Engineer: The target is a BadM/Rrf2 family transcriptional regulator from Halanaerobium, and the binder is a nanobody.

Target sequence: MEISSQARYGLRALMYIAASEGSQAIPLREIAEKQNISERYLEQLFAKLKKADLVKGIRGAHGGYLLNQSPEEITAADILKVLEGPVISEQGPEKISSEAEIYKKAAYELWNGLENLIFKHLAAITLADLSKRAAEIKANNSDGYIYHI

Starting nanobody: EVQVVESGGGLVQPGGSLRLSCAASGFDFDFSLAIVAWYRQAPGNQHERVAIINILGSAYYRDSVKGRFTISRDNAKNTGYLQMNSLKSEDTAVYYCATLLIGGRPGEKNERYWGQGTQVTVSS

Where does the nanobody sit?

Analyst: On a patch of helices and loops that includes the target's acidic E72, E73, D78 and D129, basic K81 and K120, and nonpolar F119, A123 and A124. Numbering runs sequentially along each chain, without an antibody scheme. All structures and binding outcomes here are predictions, with no experiment behind them.

Engineer: How does E108R, in CDR3, affect the binder compared with the start?

Analyst: It probably underperforms the start. The binder's E108 only grazes the target's K81, and the variant has no reliable pose. Placing a positive charge near that lysine may be unfavorable.

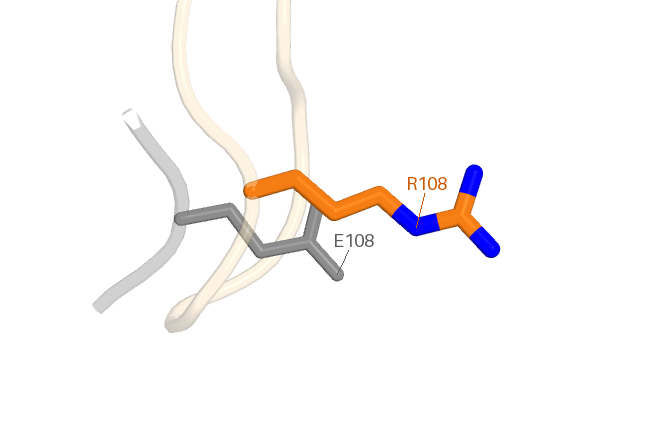
Close-up of E108R, with the old side chain gray and the new one orange; target residues, blue in close-ups, are too distant to be drawn here. These views use one predicted model apiece and draw its polar contacts as dashes; the text goes by what most predictions agree on, which may be fewer bonds.

Engineer: Do L33D in CDR1 and Y60K in CDR2 together bring stronger binding?

Analyst: No, predicted binding weakens greatly. L33 rests against the target's K120, while Y60 lies against the target's E72 and A128 and hydrogen-bonds to D129, including its backbone. The variant cannot be placed with confidence, and this step cannot divide the blame between the edits.

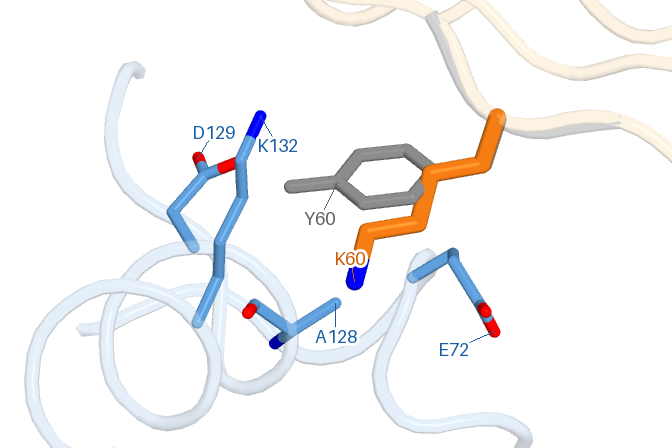
Y60K with target residues E72, A128, D129 and K132.

Engineer: Would I55F, in CDR2, bind less well than the start?

Analyst: Yes, much less well in the prediction. I55 sits against the target's A124. No dependable pose emerges with phenylalanine, so it is only an inference that the ring is too bulky so close to the helix.

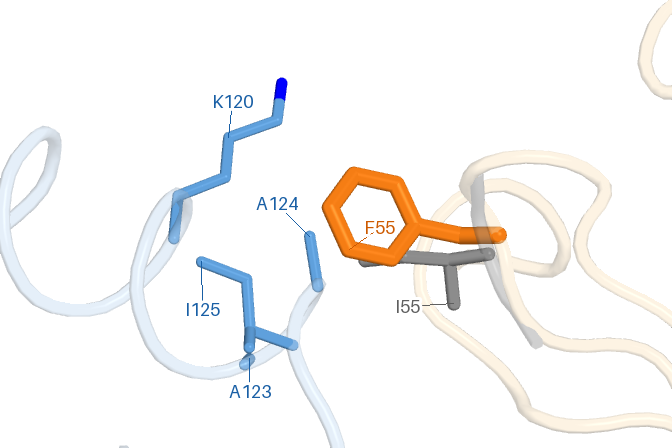
I55F with target residues K120, A123, A124 and I125.

Engineer: Does Y60I with the CDR3 edit G103Y show enhanced affinity?

Analyst: No, predicted affinity is sharply diminished, and the pose is uncertain. Isoleucine cannot supply Y60's hydrogen bonds to the target's D129. G103 bonds through its backbone to the target's K81, in a loop shape that may need glycine's flexibility. Either edit could be responsible.

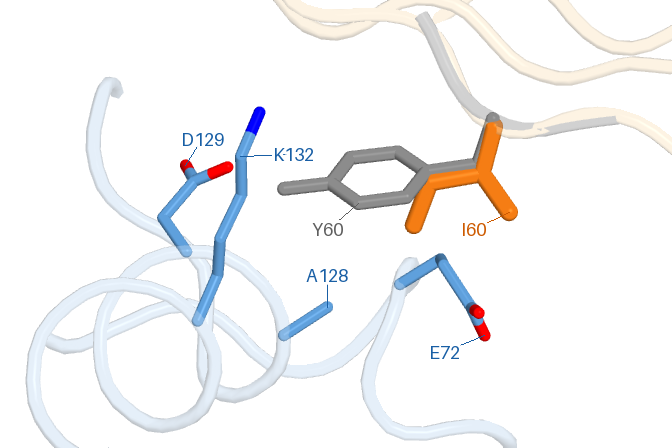
Y60I with target residues E72, A128, D129 and K132.

Engineer: What is the expected affinity change for L56N, in CDR2?

Analyst: An increase, making this the best design so far. Leucine simply leans on the target's A124. Asparagine keeps that contact and adds hydrogen bonds to the A124 backbone and the target's D129, while the binder's N54 comes to rest on the target's T126. The amide probably satisfies polar groups that leucine could only cover.

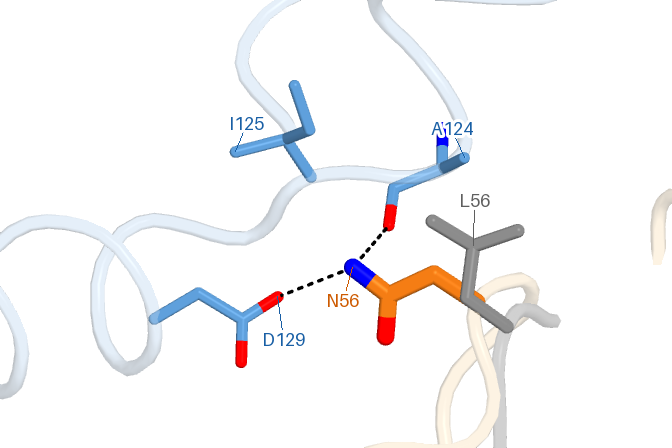
L56N with target residues A124, I125 and D129.

Engineer: With L56N carried forward, how does the nearby edit N54S compare?

Analyst: It probably outperforms the best design so far, and it is kept. N54 touches the target's T126 and hydrogen-bonds to D129, whereas serine only brushes those residues and A124. Contact with the target's F119 also passes from the binder's P106 to I102. These contacts do not explain the gain, though a smaller side chain may give its neighbors room to settle.

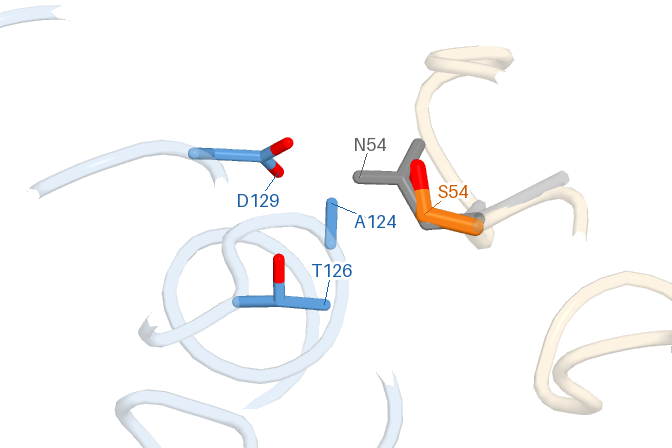
N54S with target residues A124, T126 and D129.

Engineer: On the design carrying L56N and N54S, does Y60K alone strengthen binding?

Analyst: No, modelled binding becomes far weaker. Lysine still lies against the target's E72 and forms a salt bridge with it, but loses the A128 contact and the hydrogen bonds to D129. Among other shifts, the binder's R49 loses its salt bridge to the target's E73, and the binder's D30 gains one to the target's K120. A complementary charge seems a poor substitute for tyrosine's ring and hydroxyl.

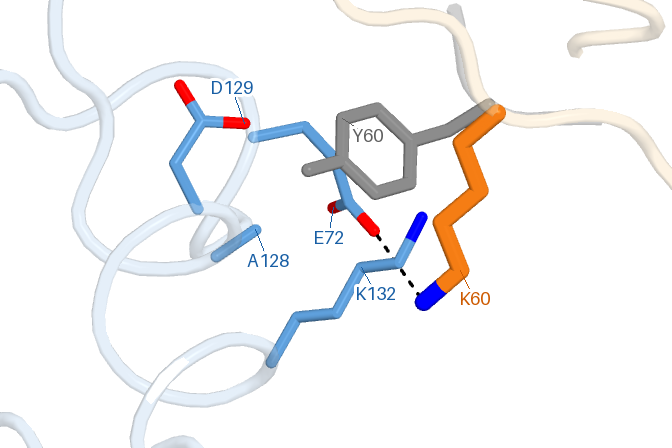
Y60K with target residues E72, A128, D129 and K132.

Engineer: Would N56I bind less well than the best design so far?

Analyst: Yes, it is predicted to bind far less well. Isoleucine keeps touching the target's A124 but gives up the hydrogen bonds to its backbone and to D129. The binder's I102 also leaves the target's F119. With both leucine and isoleucine trailing asparagine, polar bonding is the likely advantage at this position.

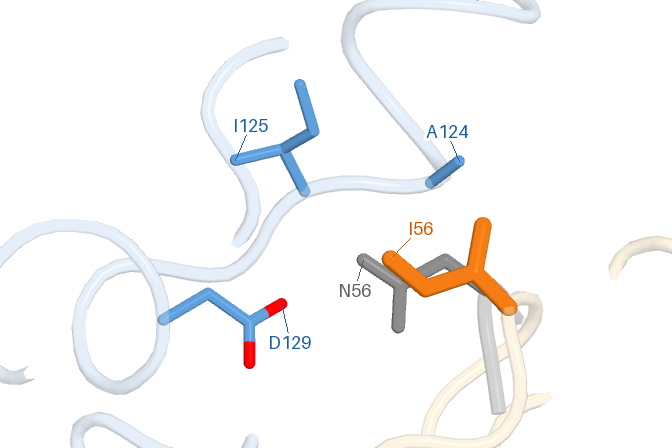
N56I with target residues A124, I125 and D129.

Engineer: Do N110P and R112Y, both in CDR3, enhance affinity?

Analyst: No, computed affinity is greatly diminished. N110 hydrogen-bonds to the target's D78, and R112 forms a salt bridge with the target's E73. The variant has no trustworthy pose, but proline cannot donate a hydrogen bond and tyrosine lacks the positive charge. Their separate costs are unknown.

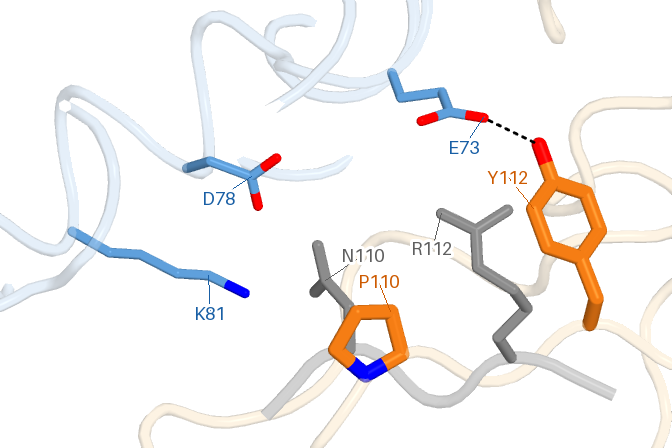
N110P and R112Y with target residues E73, D78 and K81.

Engineer: What affinity change is expected for Y60R?

Analyst: A large decrease. Arginine could in principle pair with the target's E72 or D129, both of which the tyrosine contacts, yet no convincing pose results. As with lysine, acidic neighbors apparently do not make a positive side chain a good fit.

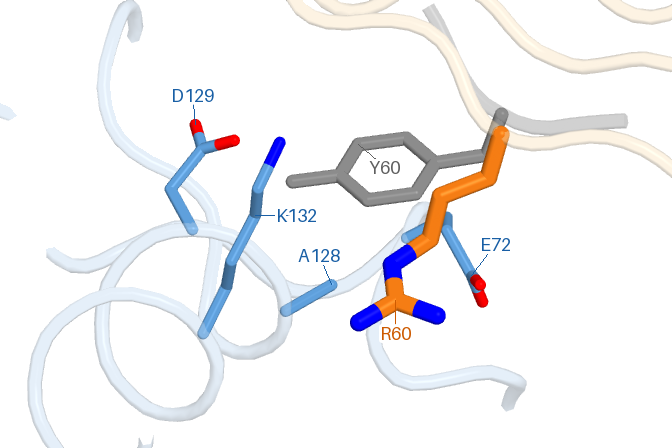
Y60R with target residues E72, A128, D129 and K132.

Engineer: How does the opposite charge, Y60E, compare with the best design so far?

Analyst: It probably underperforms by a wide margin. Its placement is unresolved, but glutamate removes the ring that lies on the target's E72 and A128, and it may be repelled by E72 and D129. Since both charges fare badly, losing tyrosine is the likelier common cause.

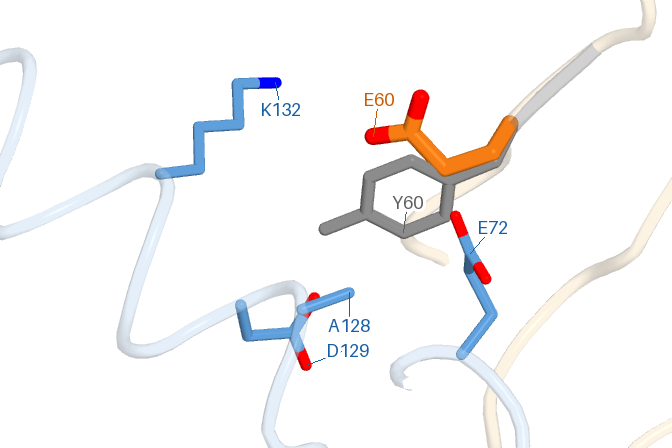
Y60E with target residues E72, A128, D129 and K132.

Engineer: Does Y60W with R112Y bring stronger binding?

Analyst: No, predicted binding weakens severely, with no reliable pose. Tryptophan is aromatic, but it is larger and has no hydroxyl to offer the target's D129. R112Y removes the charge that pairs with the target's E73, so this step cannot show whether tryptophan alone is tolerated.

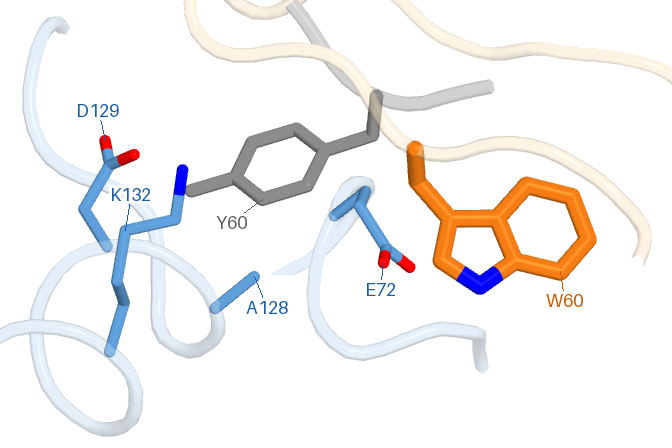
Y60W with target residues E72, A128, D129 and K132.

Engineer: Would a variant with G104I and R105K, in CDR3, bind less well?

Analyst: No, it is predicted to bind better, and both edits are carried forward. G104 hardly reaches the target's F119, while isoleucine nestles against F119 and K120. Position 105 is peripheral in both designs: arginine skims the target's K81, and lysine skims its N116. The binder's I102 loses contact with F119. The new nonpolar packing at 104 is a plausible reason for the gain, but neither edit appears alone.

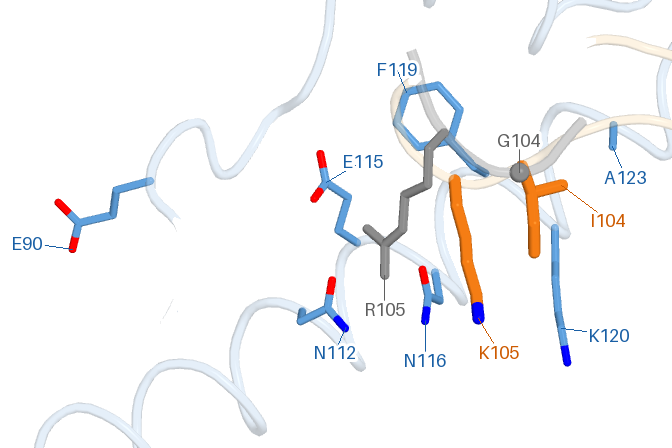
G104I and R105K with target residues including N116, F119, K120 and A123.

Engineer: Does I52K, in CDR2, enhance affinity over that design?

Analyst: No, expected affinity is much diminished. I52 lies against the target's E72 and E73, and the lysine variant cannot be placed reliably. Glutamates have nonpolar carbons below their charged tips, and isoleucine may fit that surface better than a long, charged side chain does.

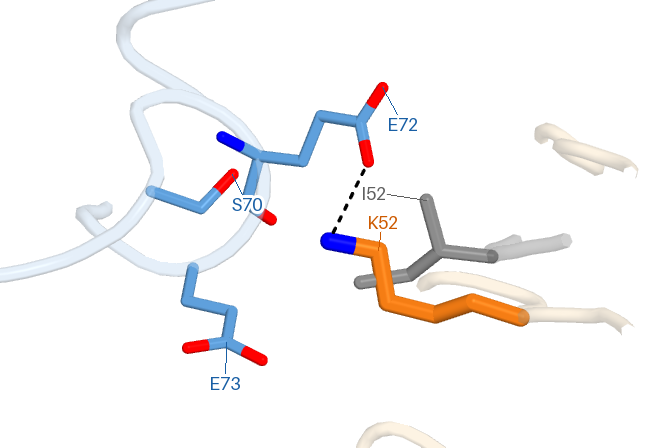
I52K with target residues S70, E72 and E73.

Engineer: What is the expected affinity change for I55Y with Y60H?

Analyst: A steep decrease, with an uncertain pose. In the best design so far, I55 sits on the target's A123 and A124, where a ring may be too large, as I55F also suggests. Histidine may be too short to reproduce Y60's bonds to the target's D129. The two effects cannot be separated here.

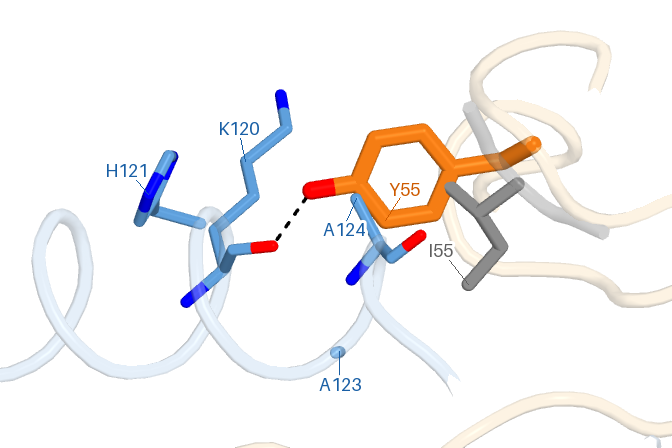
I55Y with target residues K120, H121, A123 and A124.

Engineer: How does S54V affect the binder?

Analyst: It probably falls far below the best design so far. Serine makes only glancing contact with the target's A124, T126 and D129, and valine yields no dependable pose. Since serine also beats asparagine, this spot may have room only for a small, preferably polar, side chain.

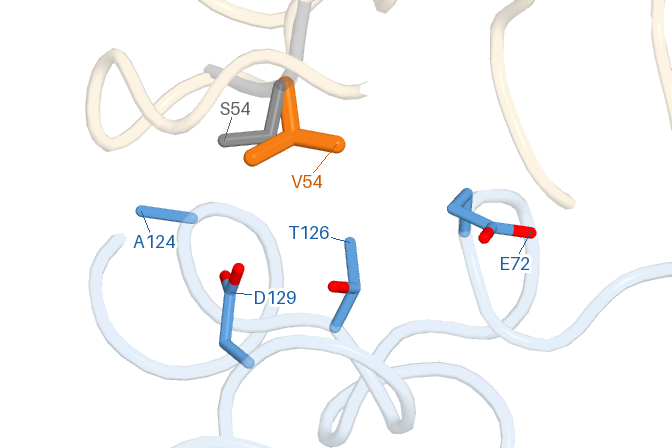
S54V with target residues E72, A124, T126 and D129.

Engineer: Does I102S, in CDR3, strengthen binding?

Analyst: No, computed binding is far weaker. Isoleucine fits against the target's T75 and A123, while serine scarcely reaches T75, D78 and K81. Other loop contacts shift: the binder's K105 and N110 gain hydrogen bonds to the target's N112 and K81, respectively, and the binder's E108 loses its backbone bond to K81. The new bonds apparently cannot repay the lost nonpolar packing.

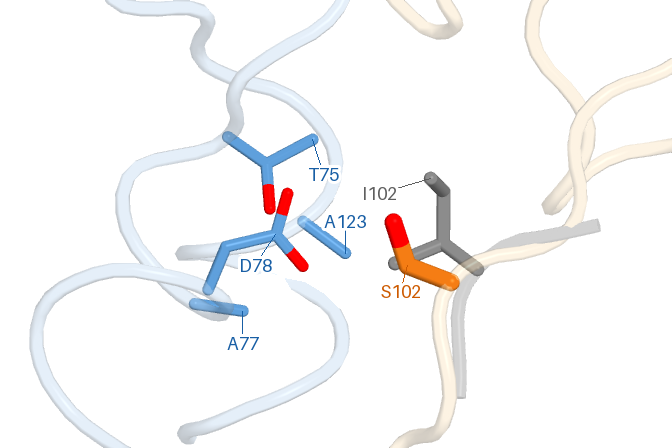
I102S with target residues T75, A77, D78 and A123.

Engineer: Would L100R, also in CDR3, bind less well?

Analyst: Yes, far less well by prediction. Leucine rests on the target's E73. Arginine instead hydrogen-bonds to the target's Q69 and the E73 backbone, forming no salt bridge. It probably trades a snug contact for a poorly compensated charge.

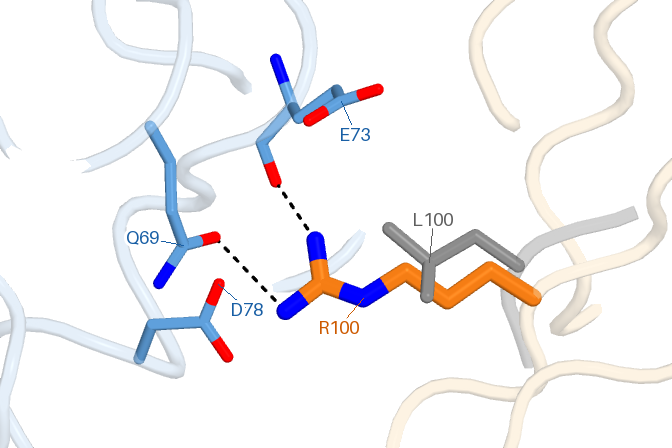
L100R with target residues Q69, E73 and D78.

Engineer: Which design ranks best overall?

Analyst: The one carrying N54S, L56N, G104I and R105K. It is predicted to bind far better than the start, with a confidently modelled interface.

Final nanobody: EVQVVESGGGLVQPGGSLRLSCAASGFDFDFSLAIVAWYRQAPGNQHERVAIISINGSAYYRDSVKGRFTISRDNAKNTGYLQMNSLKSEDTAVYYCATLLIGIKPGEKNERYWGQGTQVTVSS

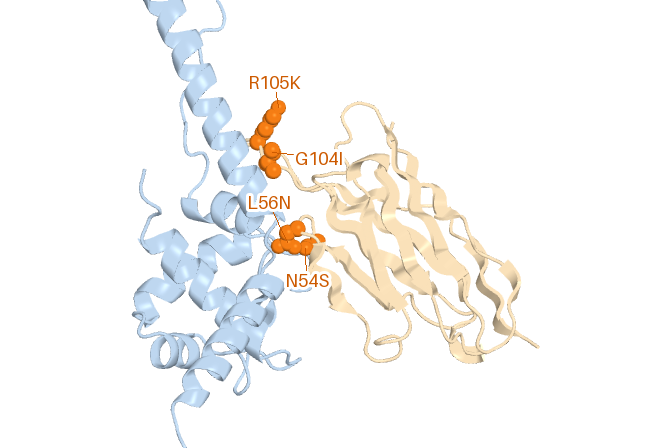
The whole final complex, with the target pale blue, the binder pale orange and the side chains that differ from the start as orange spheres.

Engineer: What does this target want from a binder?

Analyst: Around the target's D129, the predictions favor neutral hydrogen-bonding side chains: the binder's Y60 and N56, joined by S58, with a small serine at 54. They favor aliphatic residues for packing: I52 and L100 against the target's E72 and E73 patch, I55 on A123 and A124, and I102 on T75 and A123. The binder's I104 covers the target's F119 and K120, though its benefit is seen only together with K105. The modelled salt bridges to the target's E72 and E73 come from the binder's R49 and R112.

The predictions disfavor adding positive charge at binder positions 52, 60 or 100 just because the target is acidic there. They also argue against replacing Y60, or using an aromatic ring at 55, valine at 54, a nonpolar residue at 56, serine at 102 or arginine at 108.